A lysine stood at one edge of the binding site, its charged tip beside a stretch of leucines and alanines. It belonged to the target, a Sel1 repeat family protein from Caballeronia sordidicola, and the design facing it was a helical minibinder of 77 residues.

Target sequence: MQIGIDKHPALRVTYALSLFAGTGGDSDSELANRILIDVLKDENAQDKLKGLSAAALGDSARLGRGEALDVELAKARYEMAFGFGHREAAQTLALYWENRWGCTASGDSVPNRAIAQKWYKRCGENNQKILQTASPIAS

Starting binder sequence: SPEAEVRREIAKAIDFIELVVRANRKRLSKKTLEAFRRLKALADKVSPDEAHNMIVDVLILLRGNGITFYPEDVKPQ

Computed backbone of the complex, before any changes:
């Protein structure tokens, strides 16, 4: 299934996403994660593609997709995504600081509202009113 | 040829994106839908580099609309 797409990072990312979804058969999330990690190491991949890849890997760690659930790894991957310019990661990081995405496996879920507000601001800096769309904060 | 193979792979990527768009149409913003329509209309008329860039833009927009590319994201409702 990995033909020709090895030369084109965007096609490799698209293929990895299709492996999560299982569109060619059963899903293969472990392989998808490996492909995305390889894209992050590819010096010729554009920053926005690396940002998307890091965010998708964040999803994998946050949800236990093709790897063990690891909340702190997920947070680090979303921070990497934001650093590559994937600004959508800011809302995800705000929710991490609110409640660790509802992950209670460790039993440690003390909110840090100041850091959460910092990330919500970053989400809305361009053209969005994040306070209006983040209903748990607005109420 | 190498060019024809790249074009087939671009078409496969667009087919996958189309499955996701069709399964999630109600969740997608106008911006995402327009970007997808533009990708479909232009992918075989622009350079492969431009088509790749358009694919990345649509994938980013899909994720911004909450798509995480799980199996339910490609199944009809």

The binder's third helix lay against that lysine, Lys48, while its first helix followed the target surface around Leu11 and Thr14, and its tail loop reached the target's Ala21 and Arg65. All structures here were modelled, so every effect on binding is a prediction rather than a measurement.

## Position 33

The first variant changed leucine 33 to glutamine in the binder's second helix, where the leucine had no lasting contact with the target. It was predicted to engage the target about as strongly as the starting design did. Gln33 also stayed clear of the interface, which probably explains why its polarity mattered so little. The starting design was kept.

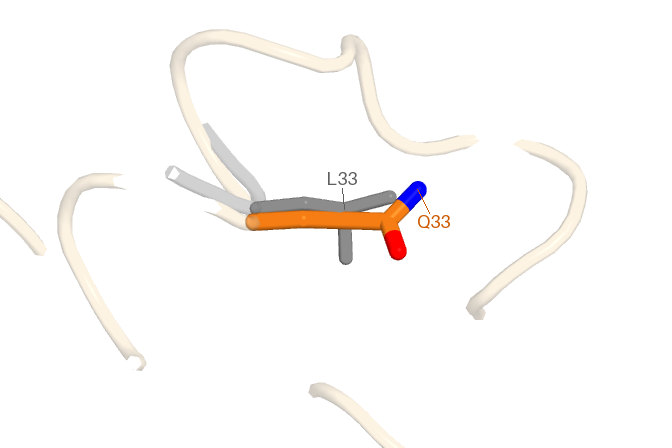
Leucine 33 to glutamine, with the old side chain gray and the new one orange; target residues, blue in close-ups, are too distant to appear. Throughout, dashed lines are the polar contacts of just the one model drawn; the text goes by what most predictions agree on, which may be fewer bonds.

## Positions 13 and 60

The binder was next modified through alanine 13 to leucine and isoleucine 60 to phenylalanine. Ala13, in the first helix, had rested on the target's Thr14, and Ile60, in the third, against its Lys48, Leu52 and His86. Predicted affinity fell sharply, and the pair was dropped.

Leu13 reached the target's Leu11 and Tyr15 as well as Thr14, while Phe60 kept the isoleucine's partners. Both replacements added bulk, so crowding was plausible, but neither could be blamed alone.

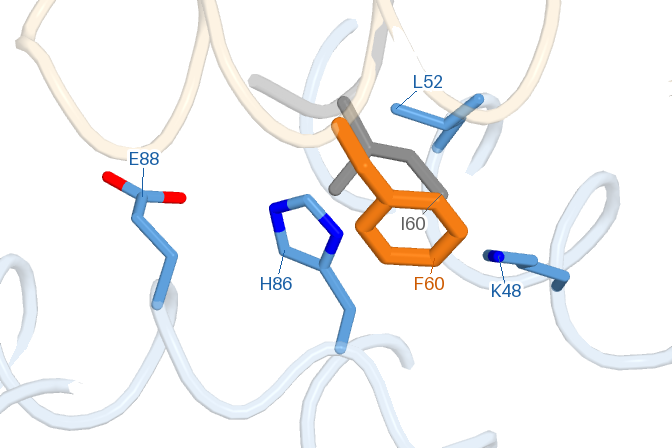
Isoleucine 60 to phenylalanine, with target Lys48, Leu52, His86 and Glu88.

## Position 69

In the tail loop, phenylalanine 69 to leucine replaced a residue that lay against the target's Leu17 and shared a backbone hydrogen bond with its Ala21. This made for a worse binder in the prediction and was not kept. Leu69 still met Leu17, but the hydrogen bond disappeared, as did the contact between binder Phe16 and Ala21. The ring may have held the loop where the backbones could pair.

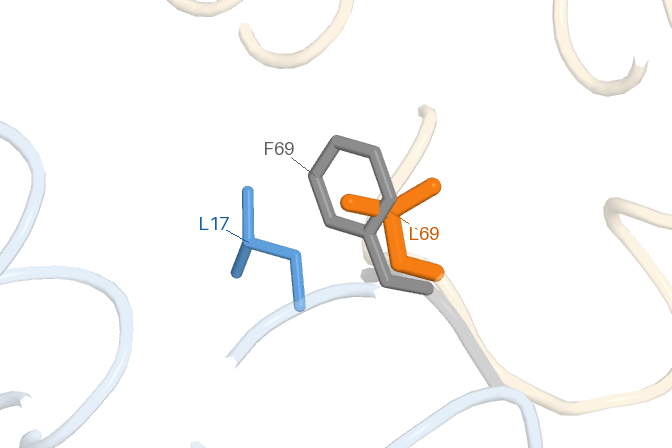
Phenylalanine 69 to leucine, with target Leu17.

## Positions 3 and 53

This variant combined glutamate 3 to glutamine with asparagine 53 to aspartate. Glu3, in the first helix, had no stable partner, and Asn53, in the third, only grazed the target's Gln46 and Lys48. Its predicted binding outperformed the starting design, making it the best design so far, and both replacements were carried forward.

Asp53 formed a salt bridge with Lys48, which already paired with the binder's Asp57. Binder Glu9 also gained a bridge to target Lys7, while binder Val6 left target His8. Since Gln3 stayed out of contact, added negative charge near Lys48 was the likelier cause, though it was never tested separately.

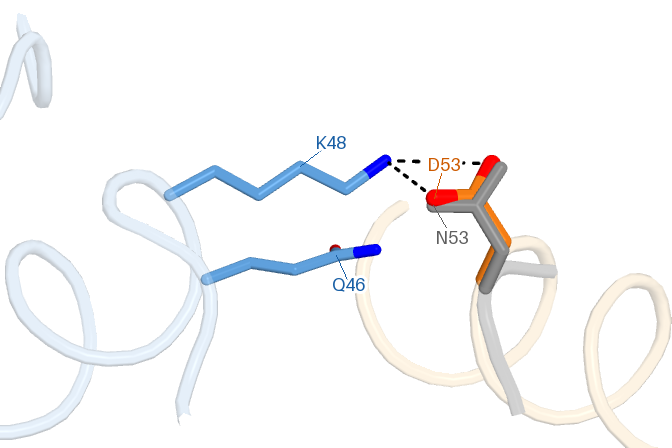
Asparagine 53 to aspartate, with target Gln46 and Lys48.

## Position 13

Alanine 13 to leucine was then made alone, enlarging the methyl group that rested on the target's Thr14. With it, the binder was expected to bind far less tightly, so alanine stayed. Leu13 touched the target's Met1, Leu11 and Thr14, but wider contact need not mean a better fit. The helices probably approached too closely here to house a leucine comfortably.

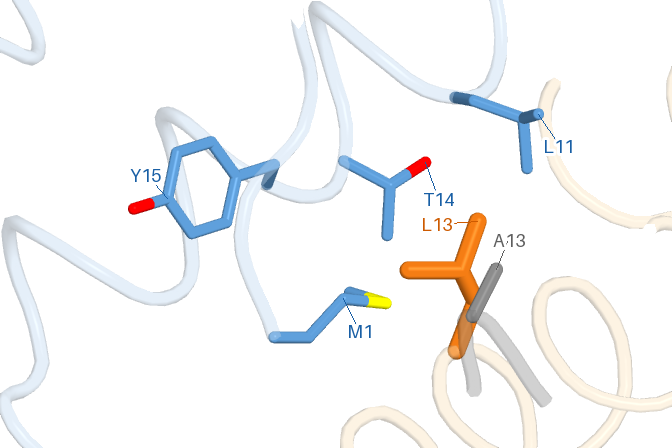
Alanine 13 to leucine, with target Met1, Leu11, Thr14 and Tyr15.

## Position 56

Valine 56 to glutamate altered a third-helix residue nestled among the target's Ala10, Lys48 and Leu49. The variant was predicted to engage the target much less strongly than the best design so far and was discarded. Glu56 kept the same neighbours without forming a salt bridge to Lys48, and binder Glu9 lost its bridge to target Lys7. The likely cost was burying an unpaired charge in a largely nonpolar spot.

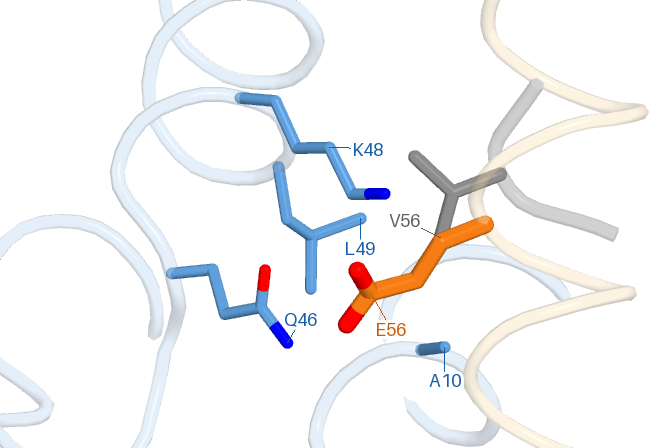
Valine 56 to glutamate, with target Ala10, Gln46, Lys48 and Leu49.

## Position 69 again

Phenylalanine 69 to valine put a short, branched side chain where the binder had leaned on target Leu17 and bonded to the backbone of target Ala21. Computed affinity fell, and phenylalanine was retained. Val69 made neither interaction and merely brushed the target's Arg65, suggesting that it was too short to anchor the loop.

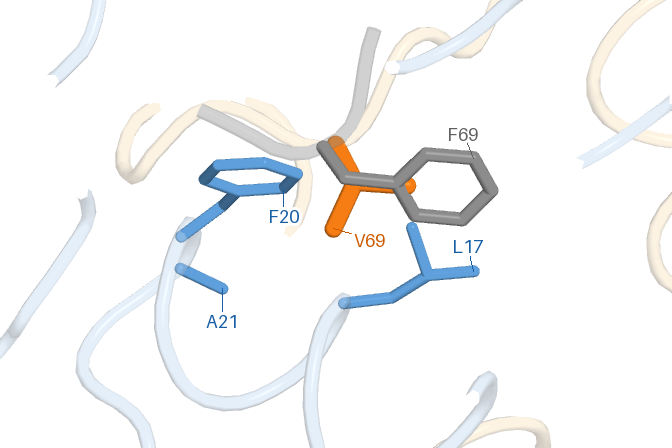
Phenylalanine 69 to valine, with target Leu17, Phe20 and Ala21.

## Position 13 again

Alanine 13 to glycine removed the binder's methyl group facing target Thr14. The result was an essentially unchanged binder by prediction, and alanine remained. Gly13 scarcely reached Thr14, and binder Phe16 lost touch with it. Set beside the leucine result, this suggested that smallness mattered more than the methyl's own contact.

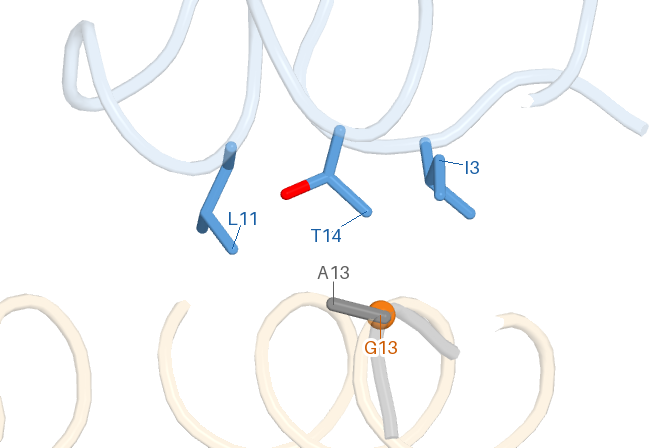
Alanine 13 to glycine, with target Ile3, Leu11 and Thr14.

## Positions 16 and 60

Phenylalanine 16 to valine came with isoleucine 60 to lysine. From the first helix, Phe16 had spread over the target's Thr14, Leu17, Ser18, Ala21 and Thr23, while Ile60 met its Lys48, Leu52 and His86. The variant's predicted binding badly underperformed the best design so far, and it was rejected.

The binder could not be placed reliably on the target, so there were no new contacts to interpret. Losing a broad aromatic surface could have been responsible, as could bringing a positive charge near Lys48.

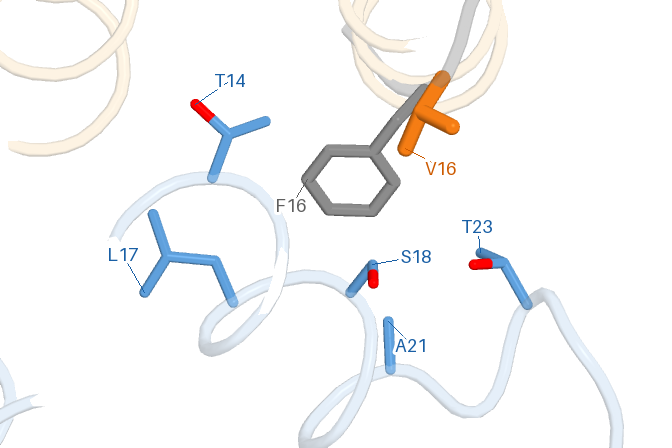
Phenylalanine 16 to valine, laid onto the earlier design's pose, with target Thr14, Leu17, Ser18, Ala21 and Thr23.

## Positions 60 and 74

Isoleucine 60 to valine was paired with valine 74 to glycine. Ile60 had touched the target's Lys48, Leu52 and His86, and Val74, in the tail, its Ala21 and Thr23. With these replacements the binder was expected to bind much less tightly, and neither was kept.

Val60 reached only Lys48, Gly74 had no consistent contact, and the salt bridges from binder Glu9 and Asp53 vanished. Lost nonpolar packing at either position could have loosened the interface.

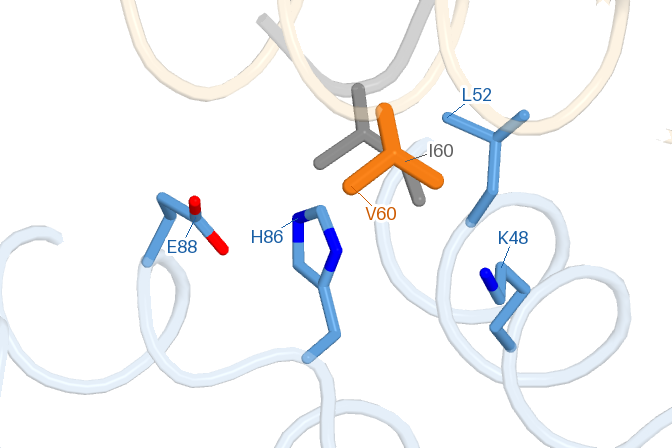
Isoleucine 60 to valine, with target Lys48, Leu52, His86 and Glu88.

## Positions 60 and 69

Isoleucine 60 to phenylalanine, facing the target's Lys48, Leu52 and His86, was joined by phenylalanine 69 to methionine, facing its Leu17 and Ala21. In the model this variant engaged the target far less strongly than the best design so far, which stayed in place.

Phe60 kept the same partners, and Met69 touched Leu17 without the backbone bond to Ala21. New hydrogen bonds formed to target His8 and Ala10, but binder Glu9 and Asp53 lost their salt bridges. A bulkier helix face, a looser loop or both may have unsettled the fit.

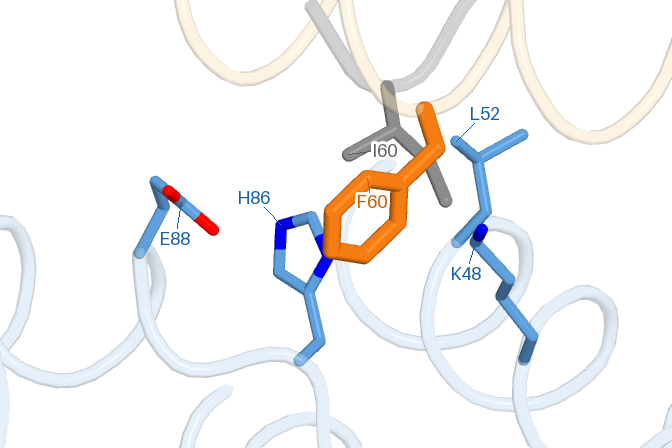
Isoleucine 60 to phenylalanine, beside target Lys48, Leu52, His86 and Glu88.

## Position 52

Histidine 52 to glutamate modified the third helix where it lay against the target's His8, Ala10 and Leu11. Predicted affinity rose, and this variant became the best design so far.

Glu52 touched His8 and Leu11, no longer met Ala10, and formed a hydrogen bond to His8. Binder Val6 regained His8, while binder Glu9 lost its bridge to target Lys7. The gain might have come from the new bond or from removing a rigid ring that fitted awkwardly.

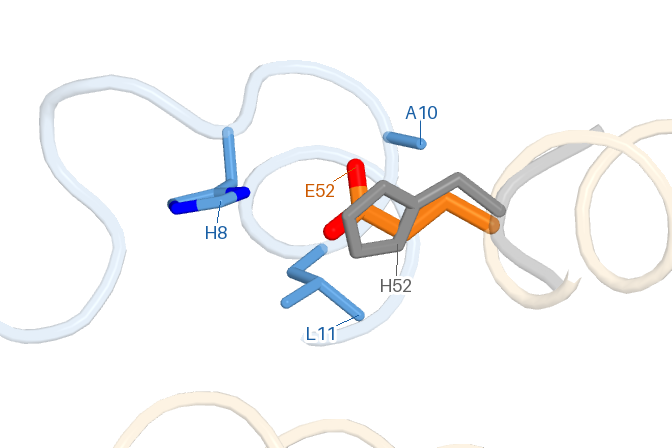
Histidine 52 to glutamate, with target His8, Ala10 and Leu11.

## Positions 59 and 70

Leucine 59 to phenylalanine was tried with tyrosine 70 to aspartate. Leu59, in the third helix, had contacted the target's Thr14, Leu17 and Leu52, and Tyr70, in the tail, its Leu63 and Arg65. The pair made for a binder of about the same predicted strength and was not adopted.

Phe59 kept the leucine's neighbours, while Asp70 traded packing for a salt bridge with Arg65. Both may have been tolerated, or their effects may have cancelled.

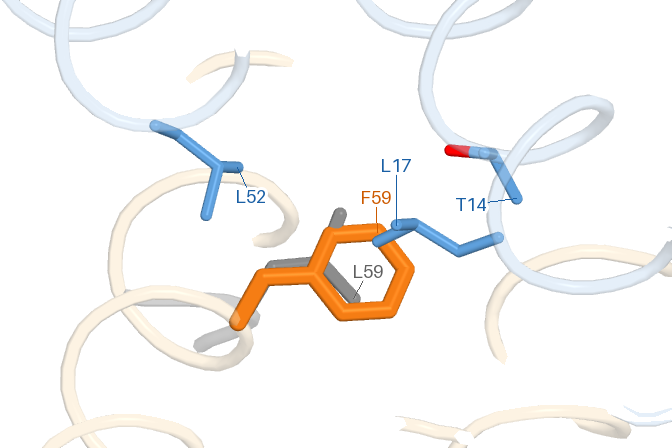
Leucine 59 to phenylalanine, with target Thr14, Leu17 and Leu52.

## Position 52 again

Glutamate 52 to methionine removed the charge from the side chain that touched target Leu11 and hydrogen-bonded to target His8. The variant's computed binding roughly paralleled the best design so far, and glutamate stayed. Met52 lay against both residues without the hydrogen bond. The earlier gain therefore probably owed more to replacing histidine than to that bond.

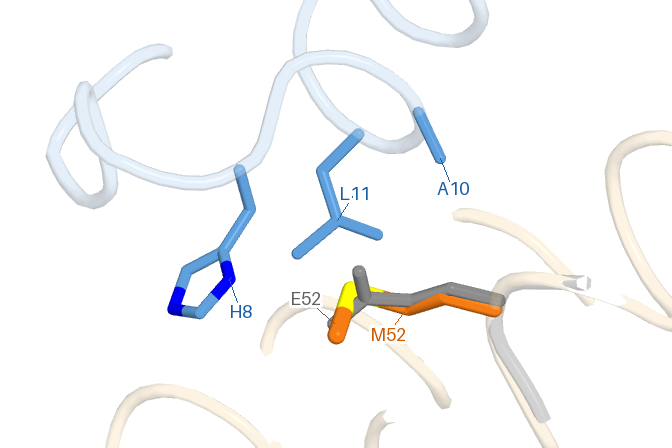
Glutamate 52 to methionine, with target His8, Ala10 and Leu11.

## Positions 69 and 70

Phenylalanine 69 to arginine and tyrosine 70 to alanine removed neighbouring rings from the tail. Phe69 had engaged the target's Leu17 and Ala21, and Tyr70 its Leu63 and Arg65. The binder was expected to bind less tightly, and the variant was set aside.

The binder shifted on the target. Arg69 formed a salt bridge with target Glu88, and Ala70 settled against target Asp59, Arg62 and Leu63, its backbone bonding to Asp59. These polar interactions apparently did not repay the loop's lost hold on Leu17 and Ala21.

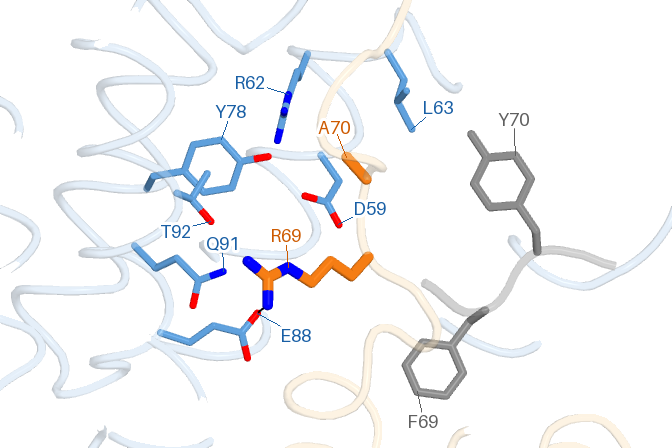
Phenylalanine 69 to arginine and tyrosine 70 to alanine, with the old binder laid onto the new pose, near target Asp59, Arg62, Leu63 and Glu88.

## Positions 16 and 68

Phenylalanine 16 to asparagine accompanied threonine 68 to glutamate. Phe16 had covered the target's Leu17, Ser18, Ala21 and Thr23, while the backbone of Thr68, in the tail, bonded to target Arg65. The variant was predicted to engage the target far less strongly and was dropped.

Asn16 only skimmed Ser18 and Thr23. Glu68 formed a salt bridge with target Arg62 but sat near the like charge of target Asp59. Lost aromatic packing and charge repulsion were both plausible causes.

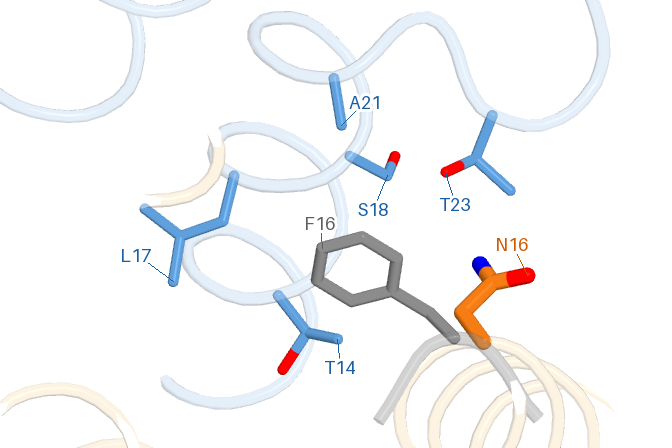
Phenylalanine 16 to asparagine, with target Thr14, Leu17, Ser18, Ala21 and Thr23.

## Positions 5 and 52

The binder was modified through glutamate 5 to tyrosine and glutamate 52 to threonine. Glu5, in the first helix, had glancing contact with the target's Met1, Ile3 and Gly4, and Glu52 had met its His8 and Leu11. Predicted affinity held about steady, and neither replacement was kept.

Tyr5 rested on target Ile5, and Thr52 retained only Leu11. This again suggested that the bond to His8 was dispensable, although the tyrosine could have masked a loss.

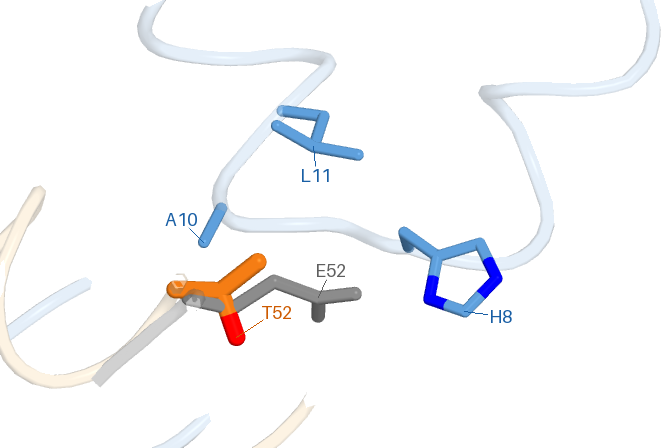
Glutamate 52 to threonine, with target His8, Ala10 and Leu11.

## Position 55

Isoleucine 55 to phenylalanine enlarged a third-helix residue that hardly reached the target's Leu11 and Thr14. It made for a practically unchanged binder in the prediction, and isoleucine stayed. Phe55 pressed against target Ala10 and Leu11, and binder Glu9 also reached Leu11, but binder Ile10 and Glu52 lost it. The ring seemed mainly to redistribute the packing.

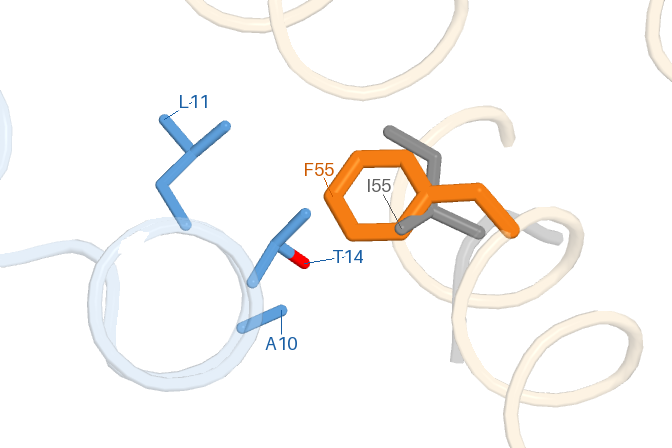
Isoleucine 55 to phenylalanine, with target Ala10, Leu11 and Thr14.

## What the target favored

The best design overall carried glutamate 3 to glutamine, histidine 52 to glutamate and asparagine 53 to aspartate. It was predicted to bind far better than the start, with a confidently modelled interface.

Final binder sequence: SPQAEVRREIAKAIDFIELVVRANRKRLSKKTLEAFRRLKALADKVSPDEAEDMIVDVLILLRGNGITFYPEDVKPQ

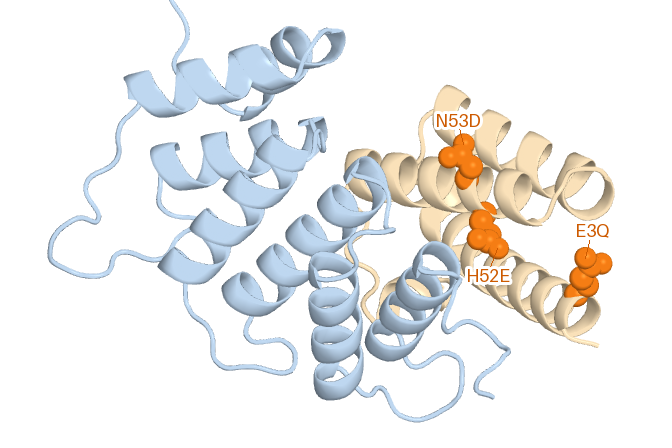
The whole final complex, with the target pale blue, the binder pale orange and side chains that differ from the start as orange spheres.

The predictions favored a closely fitted nonpolar core, with binder Val56, Leu59 and Ile60 against the target surface around Leu17, Leu49 and Leu52, and aromatic rings at binder positions 16 and 69 near target Leu17 and Ala21. Single replacements supported Val56 and Phe69. The case for Phe16, Ile60 and Val74 was less direct, since they were only changed in pairs. Binder position 13 needed a small residue, alanine or glycine.

Around that core, the favored design placed acidic residues at binder positions 53 and 57 beside target Lys48, and kept the untested bridge from binder Arg63 to target Asp59. Binder position 52 did better with glutamate than histidine, and methionine served about as well. The predictions argued against bulk at position 13, a buried acid at 56 and loss of the ring at 69, and, more tentatively, against giving up the ring at 16 or changing the size or charge at 60.